# Reading a minibinder's interface with an addiction module antidote protein

The surface we are looking at is mostly helical, with a loop along one side. It offers a binder aromatic and small nonpolar side chains, bordered by histidines and glutamates. It belongs to an addiction module antidote protein from Xanthomonadaceae, of which our sequence may be just one domain.

Target sequence: MANLQTFDISAHLQDLETVAAYLDACLEEGGQELFLAGLGHVMKSHGMSDIVARAGLGSRSSAYRAFSSSGNPELASVGSVLDSLDLRLSVVPKEHSEVA

Starting minibinder, 93 residues: NEDDEDAEPFDYSVIDLLDEALRAGGDPALLGREAIAKGKKSVDRSFAKSDPALARALRKYFRKLAEATTVEEKRKHPAKILVHLQKYQEAQQ

Co-folded model of the target and the binder:
């Protein structure tokens, strides 16, 4: 059975405002596991080899493993990747703002 | 001869409509209420039986696309849909 051609999520992760909203949604919906997988898709979208070089990571294969749902990269590595993408972490209160 | 590339459907309209929502930045004025309604129907056709939890999540965020008023809300809801499709796609591995 042929699956429908897969939606290539990384093809839609170029725009930085989209990337920021997507990574926030990953954290909200699936915590670290989904966030790391999502960041991996963002890295692929922006050029895995280029990000690996700019963030000072070891290799493409280790980056693919680290930035996956089962990965556990150091916070410094996450920070270096985000910096290479012109992004940074921010801490915000959890949302309960549906009251106008 | 036989071409079964589309023999078992995921509904292209769910993915196509998400794609349009991402390009519209989640703005209901740019995307249109009819496209949003189609998205919710396509979710039911695609996932209501096979993954009811996914269907509920996607319906929620397609509905919220129509309700968004701030820039943050407009960007959030397509991003949420994207994330739930990602979870589905990865589970198929």
């Amino acid at each position: 059975m042929a699956n429908l051609q897969t939606f290539d999520i990384s093809a839609h992760l170029q725009d930085l405002e989209t990337v920021a909203a997507y990574l926030d949604a990953c954290l909200e919906e699936g915590g670290q596991e989904l966030f790391l997988a999502g960041l991996g898709h963002v890295m692929k979208s922006h050029g895995m080899s280029d990000i690996v070089a700019r963030a000072g990571l070891g290799s493409r294969s280790s980056a693919y493993r680290a930035f996956s749902s089962s990965g556990n990269p150091e916070l410094a590595s996450v920070g270096s990747v985000l910096d290479s993408l012109d992004l940074r972490l921010s801490v915000v209160p959890k949302e309960h703002s549906e009251v106008a | 001869n036989e071409d079964d590339e589309d023999a078992e459907p995921f509904d292209y309209s769910v993915i196509d409509l998400l794609d349009e929502a991402l390009r519209a930045g989640g703005d209901p004025a740019l995307l249109g209420r009819e496209a949003i309604a189609k998205g919710k129907k396509s979710v039911d056709r695609s996932f209501a039986k096979s993954d009811p939890a996914l269907a509920r999540a996607l319906r929620k965020y397609f509905r919220k696309l129509a309700e968004a008023t701030t820039v943050e809300e407009k960007r959030k809801h397509p991003a949420k849909i994207l994330v739930h499709l990602q979870k589905y796609q990865e589970a198929q591995q």

The binder covered this surface mainly with its fourth helix, assisted by its first. All structures and binding effects here, however believable, came from computation rather than measurement. Each variant was made from, and compared with, the baseline, the best design up to that point. Substitutions are always in the binder, and the residues they touch are the target's.

## Asp19Phe and Ala79Val

Asp19, in the first helix, lay against target His12, and Ala79, in the fourth, against target Ala21. Predicted affinity increased, and this variant became the baseline.

Phe19 kept His12 and added Thr18, while Val79 kept Ala21 and added Tyr22. The pose shifted, and binder Asp16 gained a hydrogen bond to His12. Larger nonpolar side chains probably filled the interface better, though neither can be credited alone.

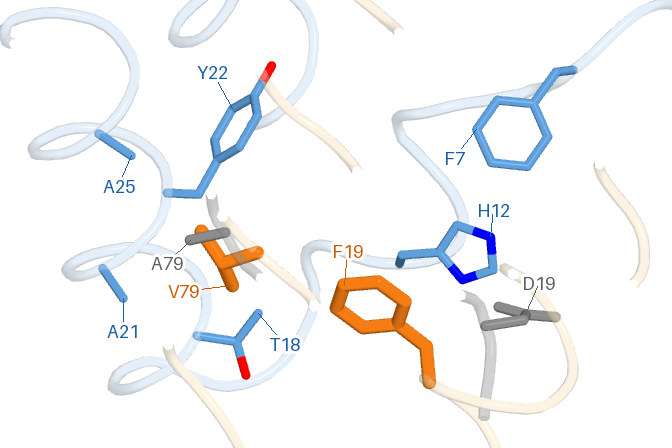
Ala79Val and Asp19Phe, old side chains gray and new ones orange, with target His12, Thr18, Ala21 and Tyr22 in blue. Only one of the repeated predictions is pictured each time, with dashes for its possible hydrogen bonds; the description keeps to bonds found in a majority of the models.

## Arg75Gly and Lys80Arg

In the fourth helix, Arg75 rested on target Glu17 and Ala21, while Lys80 touched Ala25 and formed salt bridges with Glu28 and Glu29. The calculation disfavored the pair.

Arg80 preserved lysine's contacts, but Gly75 made no lasting ones. Losing that side chain, along with glycine's tendency to loosen helices, was the likelier cost.

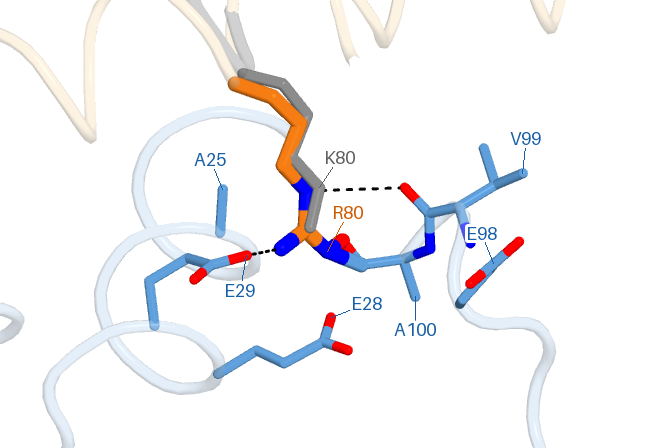
Lys80Arg beside target Ala25, Glu28 and Glu29.

## Gln86Asp and Lys87Arg

Farther along, Gln86 touched target Ile9, Leu34 and His41 and hydrogen-bonded to Tyr22. Lys87 met Leu34 and bonded to the Glu29 backbone. Predicted affinity was lower.

Arg87 kept both partners. Asp86 bonded to Tyr22 and His41 but lost Leu34, so a short, charged side chain may have suited this partly nonpolar patch poorly.

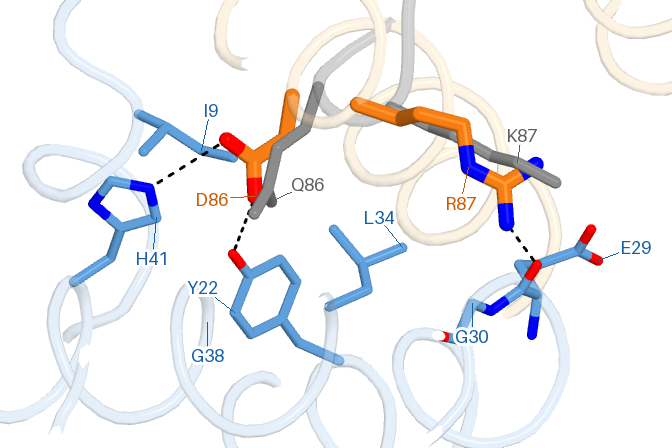
Gln86Asp and Lys87Arg with target Ile9, Tyr22, Glu29, Leu34 and His41.

## Tyr12Phe and Gln89Ile

Binder Tyr12, in the first helix, leaned on target Gln5 and Phe7, while Gln89, late in the fourth, only grazed Phe7 and Ile9. This variant was favored by the calculation, and both substitutions were carried forward.

Phe12 touched Leu4 and Phe7, and Ile89 also reached Leu4. Together they plausibly gave these hydrophobic residues a better-matched cover.

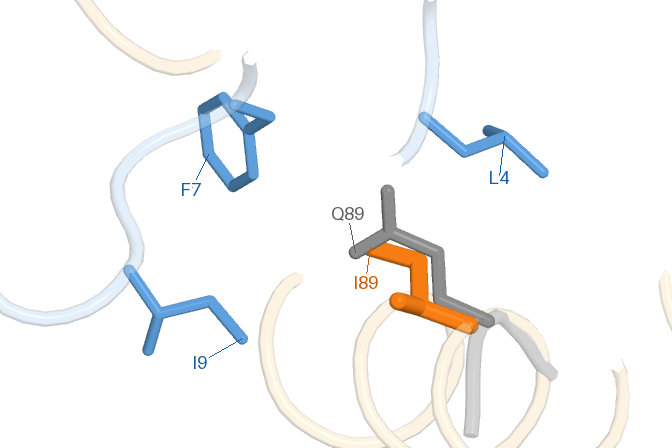
Gln89Ile near target Leu4, Phe7 and Ile9.

## Val83Tyr and Ile89Phe

Val83 sat mid-interface among target Tyr22, Ala25, Cys26 and Glu29, and Ile89 touched Leu4. Predicted affinity decreased sharply.

In a shifted pose, Tyr83 reached only Leu34, Phe89 lay along Gln5, Thr6 and Phe7, and binder Gln86 lost its bond to Tyr22. The tyrosine ring was probably too large for valine's niche.

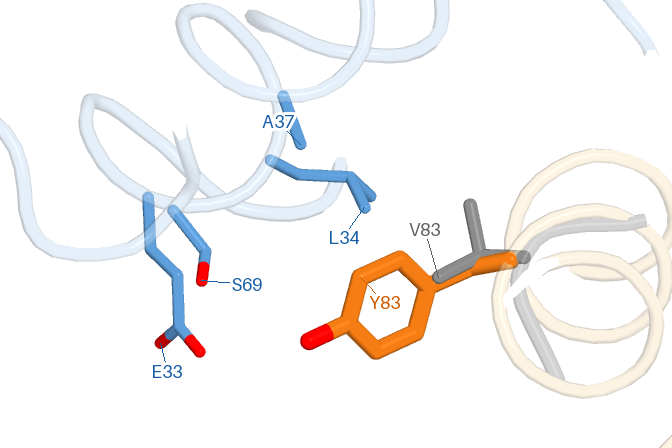
Val83Tyr near target Glu33, Leu34 and Ala37, with the old binder overlaid on the new pose.

## Val79Leu and Ile89Glu

Val79 contacted target Ala21 and Tyr22, and Ile89 rested against Leu4. The calculation strongly disfavored this variant.

Both replacements kept those partners, but binder Gln86 lost its close fit with Ile9 and Tyr22. Leucine's bulk may have disturbed the helix's seating, or glutamate's charge may have been costly beside a nonpolar residue.

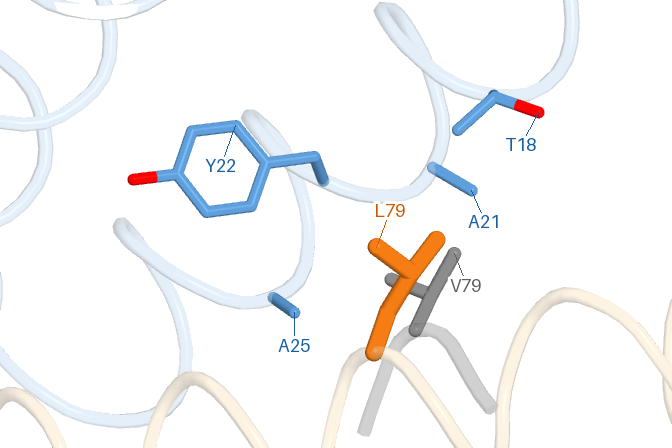
Val79Leu facing target Thr18, Ala21, Tyr22 and Ala25.

## Ile15Gln and Arg23Tyr

Back in the first helix, Ile15 pressed against target Phe7, and Arg23 brushed His12 and Asp15. Predicted affinity was much lower.

Gln15 retained Phe7 and bonded to the Asp8 backbone, while Tyr23 found no stable partner. Meanwhile, binder Phe12 lost Phe7 and binder Asp16 lost His12. The new hydrogen bond apparently could not repay those losses.

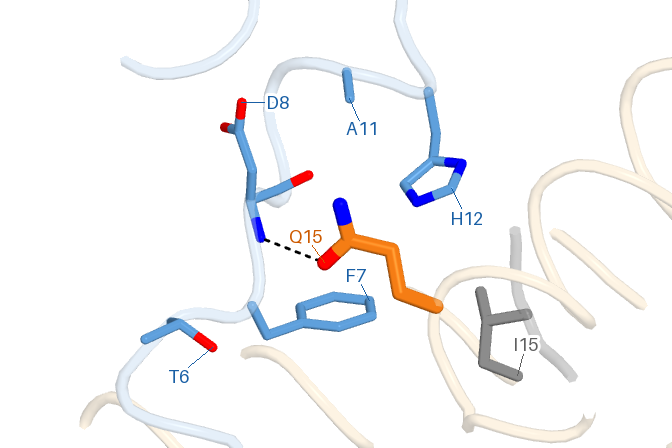
Ile15Gln with target Phe7, Asp8 and His12.

## Phe12Asp and Val83Arg

Phe12 covered target Leu4 and Phe7, and Val83 occupied its niche by Tyr22, Ala25, Cys26 and Glu29. A large decrease in predicted affinity followed.

The pose moved, leaving Asp12 skimming target His12 and Arg83 touching only Leu34. Both substitutions put charge where nonpolar side chains had fitted, and either could have been responsible.

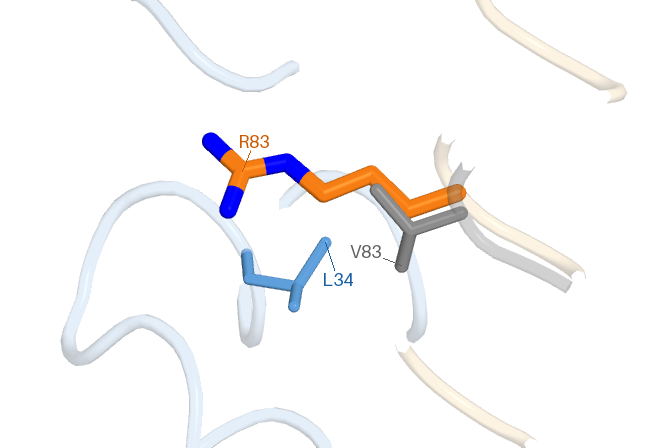
Val83Arg and target Leu34, with the old binder superimposed on the new pose.

## Phe12Met and Val83Tyr

Again, Phe12 started on target Leu4 and Phe7, and Val83 in its niche. This pair was heavily disfavored by the calculation.

Met12 kept only Phe7. Tyr83 met Glu29 and Leu34 in a shifted pose, giving up Tyr22, Ala25 and Cys26. Every larger residue tried at 83 lost those partners, which suggests a size limit.

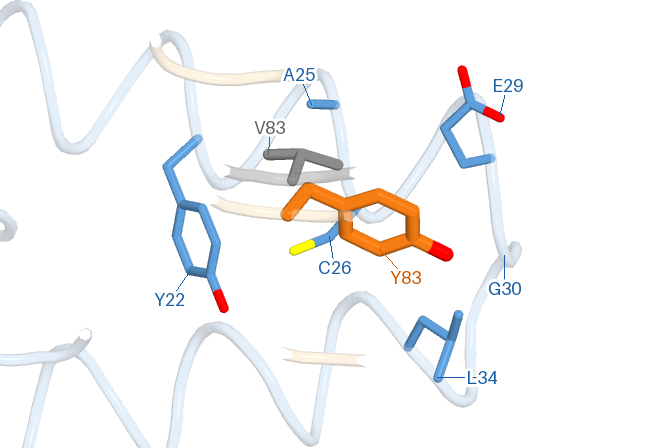
Val83Tyr with target Tyr22, Ala25, Cys26, Glu29 and Leu34.

## Asp16Asn and His77Gly

Asp16 hydrogen-bonded to target His12, whereas His77, in the fourth helix, had no regular partner. Predicted affinity was essentially unchanged, and the baseline stayed.

Asn16 kept the bond, and Gly77 remained out of contact. Position 16 seemingly did not need a negative charge to engage the histidine.

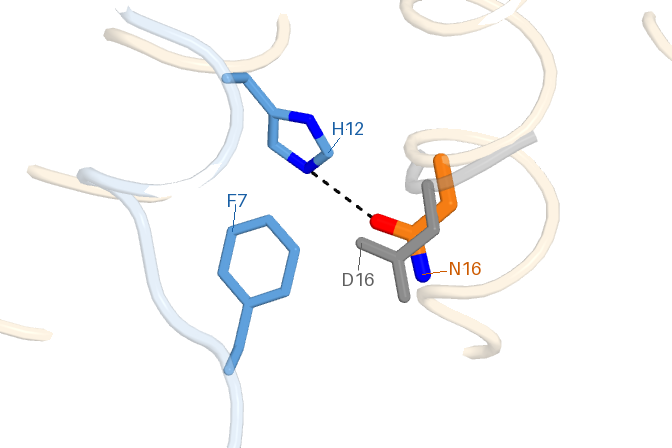
Asp16Asn beside target Phe7 and His12.

## Phe12Tyr and Pro78Ile

Phe12 touched target Leu4 and Phe7, while Pro78, within the fourth helix, made no sustained contact. Predicted affinity was higher, making this the new baseline.

The restored Tyr12 touched only Phe7, Ile78 stayed off the target, and some packing against Ile9 and Tyr22 was lost. Contacts therefore do not explain the gain. Replacing proline, which lacks a backbone amide hydrogen, may have steadied the helix.

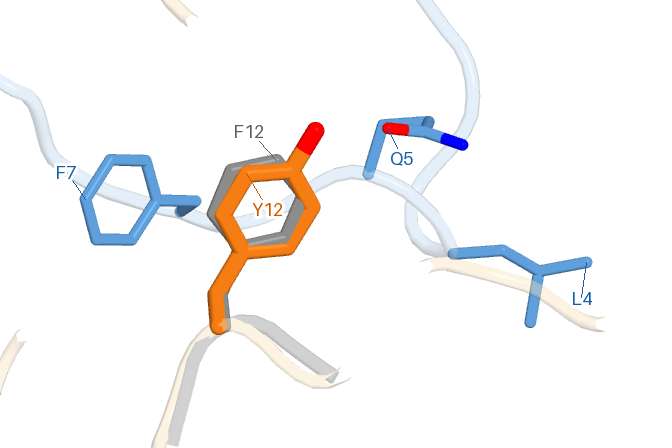
Phe12Tyr near target Leu4, Gln5 and Phe7.

## Asp16Thr and Phe19Met

Asp16 and Phe19 both lay against target His12, with Asp16 supplying a hydrogen bond. Predicted affinity decreased steeply.

Thr16 lost contact, Met19 touched Ile9 and His12, and binder Leu82 came away from Tyr22. Unlike asparagine, threonine may have been too short to bond to the histidine, though methionine's share is unknown.

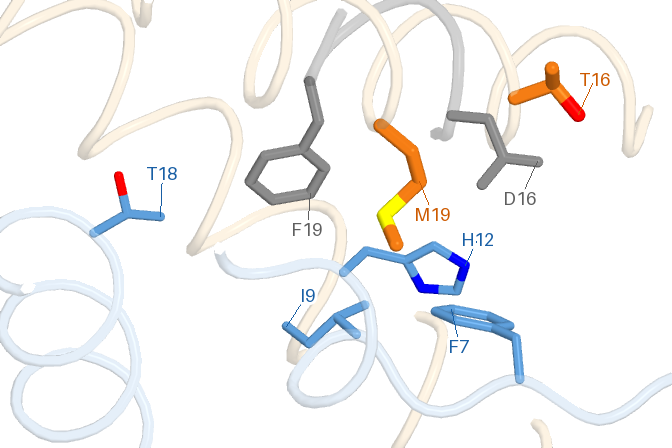
Phe19Met and Asp16Thr with target Phe7, Ile9, His12 and Thr18.

## Val79Leu and Ile89Met

Val79 sat on target Ala21 and Tyr22, and in this baseline Ile89 touched Phe7. The variant was disfavored by the calculation.

Leu79 added Thr18 and Met89 added Ile9, so the contacts offer no obvious explanation. Both variants containing Leu79 lost ground, hinting that valine fitted better, but leucine was never tested alone.

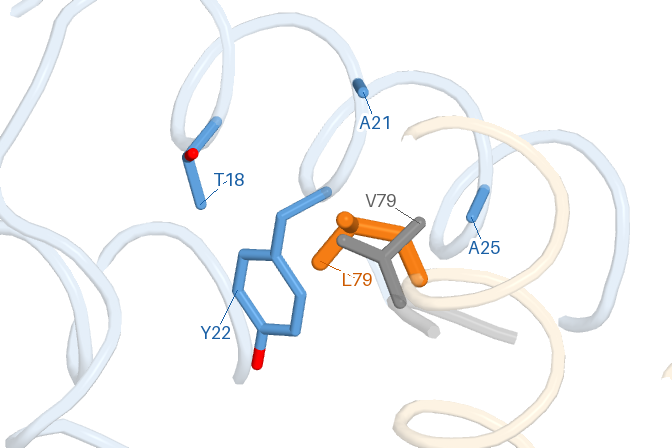
Val79Leu alongside target Thr18, Ala21, Tyr22 and Ala25.

## Lys80Glu and Glu90Lys

Lys80 formed salt bridges with target Glu28 and Glu29, and Glu90, near the binder's end, hydrogen-bonded to His41. With both charges reversed, predicted affinity was far lower.

The binder took a different pose, with Glu80 just brushing Leu34 and Lys90 grazing Lys44. Repulsion between Glu80 and the target's glutamates was a likely cause, perhaps compounded by the lost histidine bond.

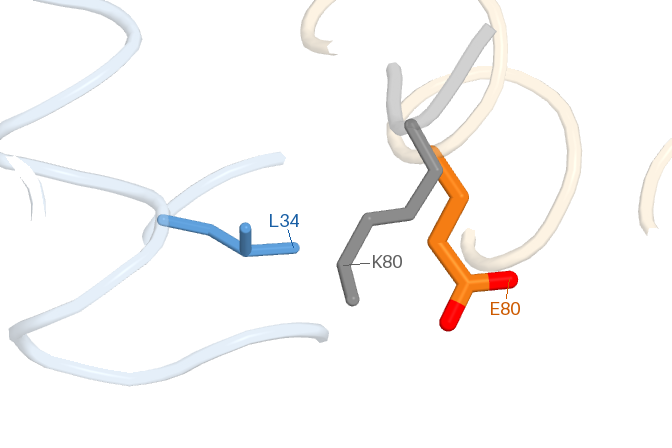
Lys80Glu and target Leu34, with the old binder placed over the new pose.

## Asp16Asn and Ala53Glu

Asp16 bonded to target His12, while Ala53, in the third helix, lay outside the interface. The calculation showed no real preference, so the baseline was retained.

Asn16 again preserved the bond, and Glu53 gained no partner. This strengthened the inference that hydrogen bonding mattered more than charge at 16.

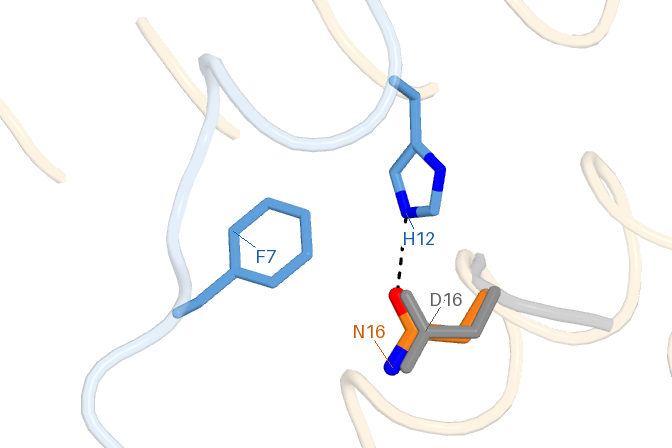
Asp16Asn with target Phe7 and His12.

## Phe19Asp and Lys87Arg

Phe19 rested on target His12, and Lys87 engaged Leu34 and the Glu29 backbone. Predicted affinity decreased.

Arg87 reproduced lysine's contacts. Asp19 hydrogen-bonded to His12, but binder Asp16 no longer nestled against that ring, and binder Leu82 lost Tyr22. Aromatic cover may have served better than another polar bond, although Arg87, also present in an earlier disfavored variant, could have contributed.

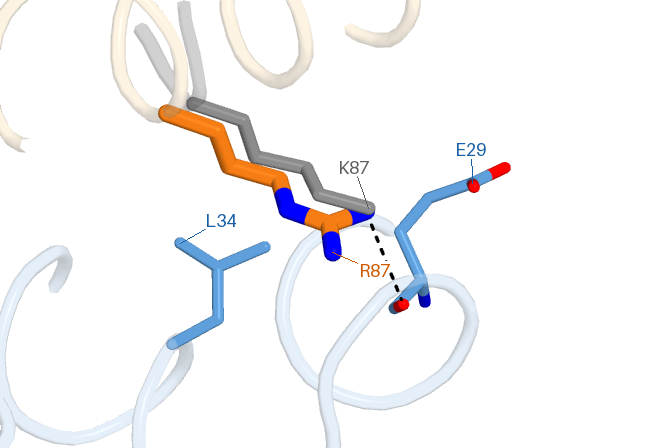
Lys87Arg next to target Glu29 and Leu34.

## Tyr12Phe and Ala21Ser

Tyr12 touched target Phe7, and the binder's own Ala21, in the first helix, had no consistent contact. Predicted affinity stayed about level, and neither substitution was kept.

Phe12 reached Asn3 and Leu4 as well as Phe7, while Ser21 remained unengaged. The two rings seemed interchangeable, which indirectly points to Ile89 and Ile78 as the sources of the earlier gains.

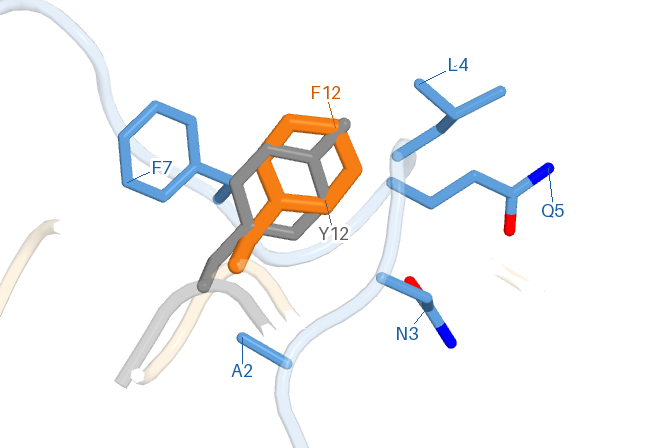
Tyr12Phe near target Asn3, Leu4 and Phe7.

## Phe19Tyr and Gln86Arg

Phe19 met target His12, while Gln86 touched Ile9 and Leu34 and bonded to Tyr22. The calculation disfavored this variant by a wide margin.

Tyr19 kept His12 and added Thr18. Arg86 left glutamine's partners for Ala37 and His41, bonding to the histidine as binder Glu90 lost its own bond there. Arginine's length probably disrupted this polar arrangement.

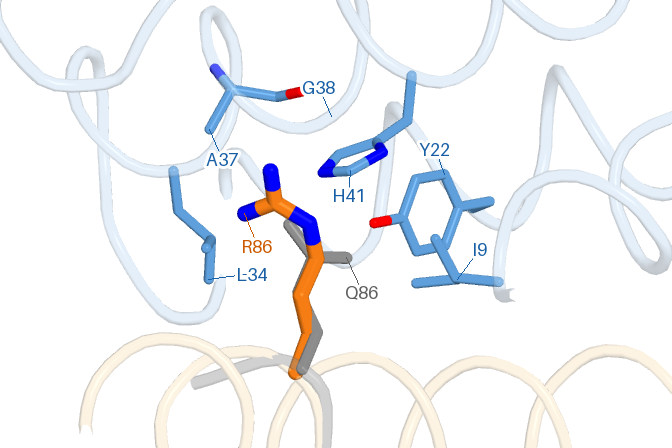
Gln86Arg with target Ile9, Tyr22, Leu34, Ala37 and His41.

## Asp16Thr and Glu90Pro

Asp16 and Glu90 hydrogen-bonded to target His12 and His41, respectively. Here predicted affinity was much lower.

Thr16 touched His12 without bonding, Pro90 lost contact, and binder Lys87 released the Glu29 backbone. The missing bonds, and possibly a helix distorted by proline, could account for the result.

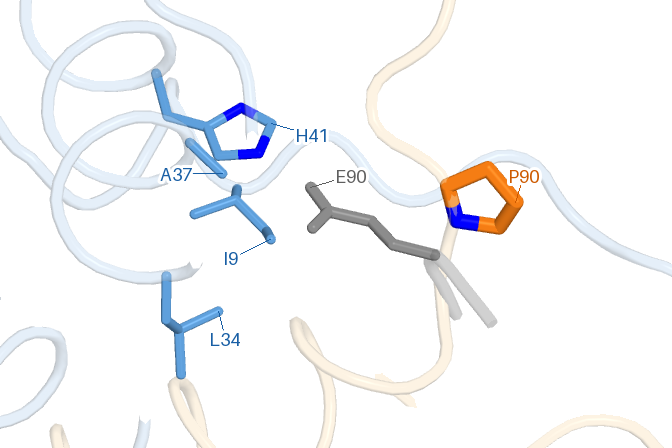
Glu90Pro near target Ile9, Leu34, Ala37 and His41.

## Asp19Phe, Pro78Ile, Ala79Val and Gln89Ile together

The best design overall came from the Phe12Tyr and Pro78Ile variant and differed from the start by these four substitutions. Its predicted affinity was far higher than the starting binder's, and its interface was modelled with confidence.

Final sequence: NEDDEDAEPFDYSVIDLLFEALRAGGDPALLGREAIAKGKKSVDRSFAKSDPALARALRKYFRKLAEATTVEEKRKHIVKILVHLQKYIEAQQ

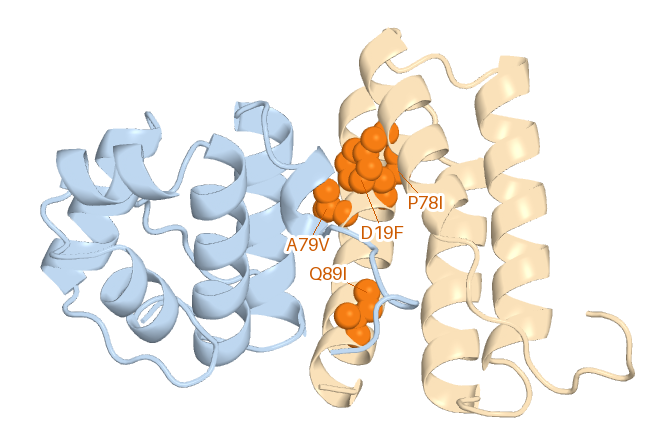
The whole final complex, target pale blue and binder pale orange, with side chains that differ from the start as orange spheres.

So what did this target want from a binder? Along the fourth helix, the predictions favored compact nonpolar residues: Val79 against target Ala21 and Tyr22, and Val83 among Tyr22, Ala25 and Cys26. They also favored hydrophobic cover for target Phe7, supplied by binder Ile15, Leu82, Ile89 and tyrosine or phenylalanine at 12.

Around that core, the preferred designs matched the target's polar groups. Binder Lys80 paired with Glu28 and Glu29, binder His84 and Lys87 bonded to Glu29, and binder Arg75 lay over Glu17. Binder Gln86 bonded to Tyr22, and Glu90 to His41. Target His12 was best served by aspartate or asparagine at 16, with Phe19 alongside.

Because substitutions came in pairs, the cautions remain inferences. The predictions favored avoiding bulk at 79 and 83, charge at 12, 86 or 89, glutamine at 15, threonine at 16, glycine at 75, reversed charges at 80 and 90, and proline in the fourth helix.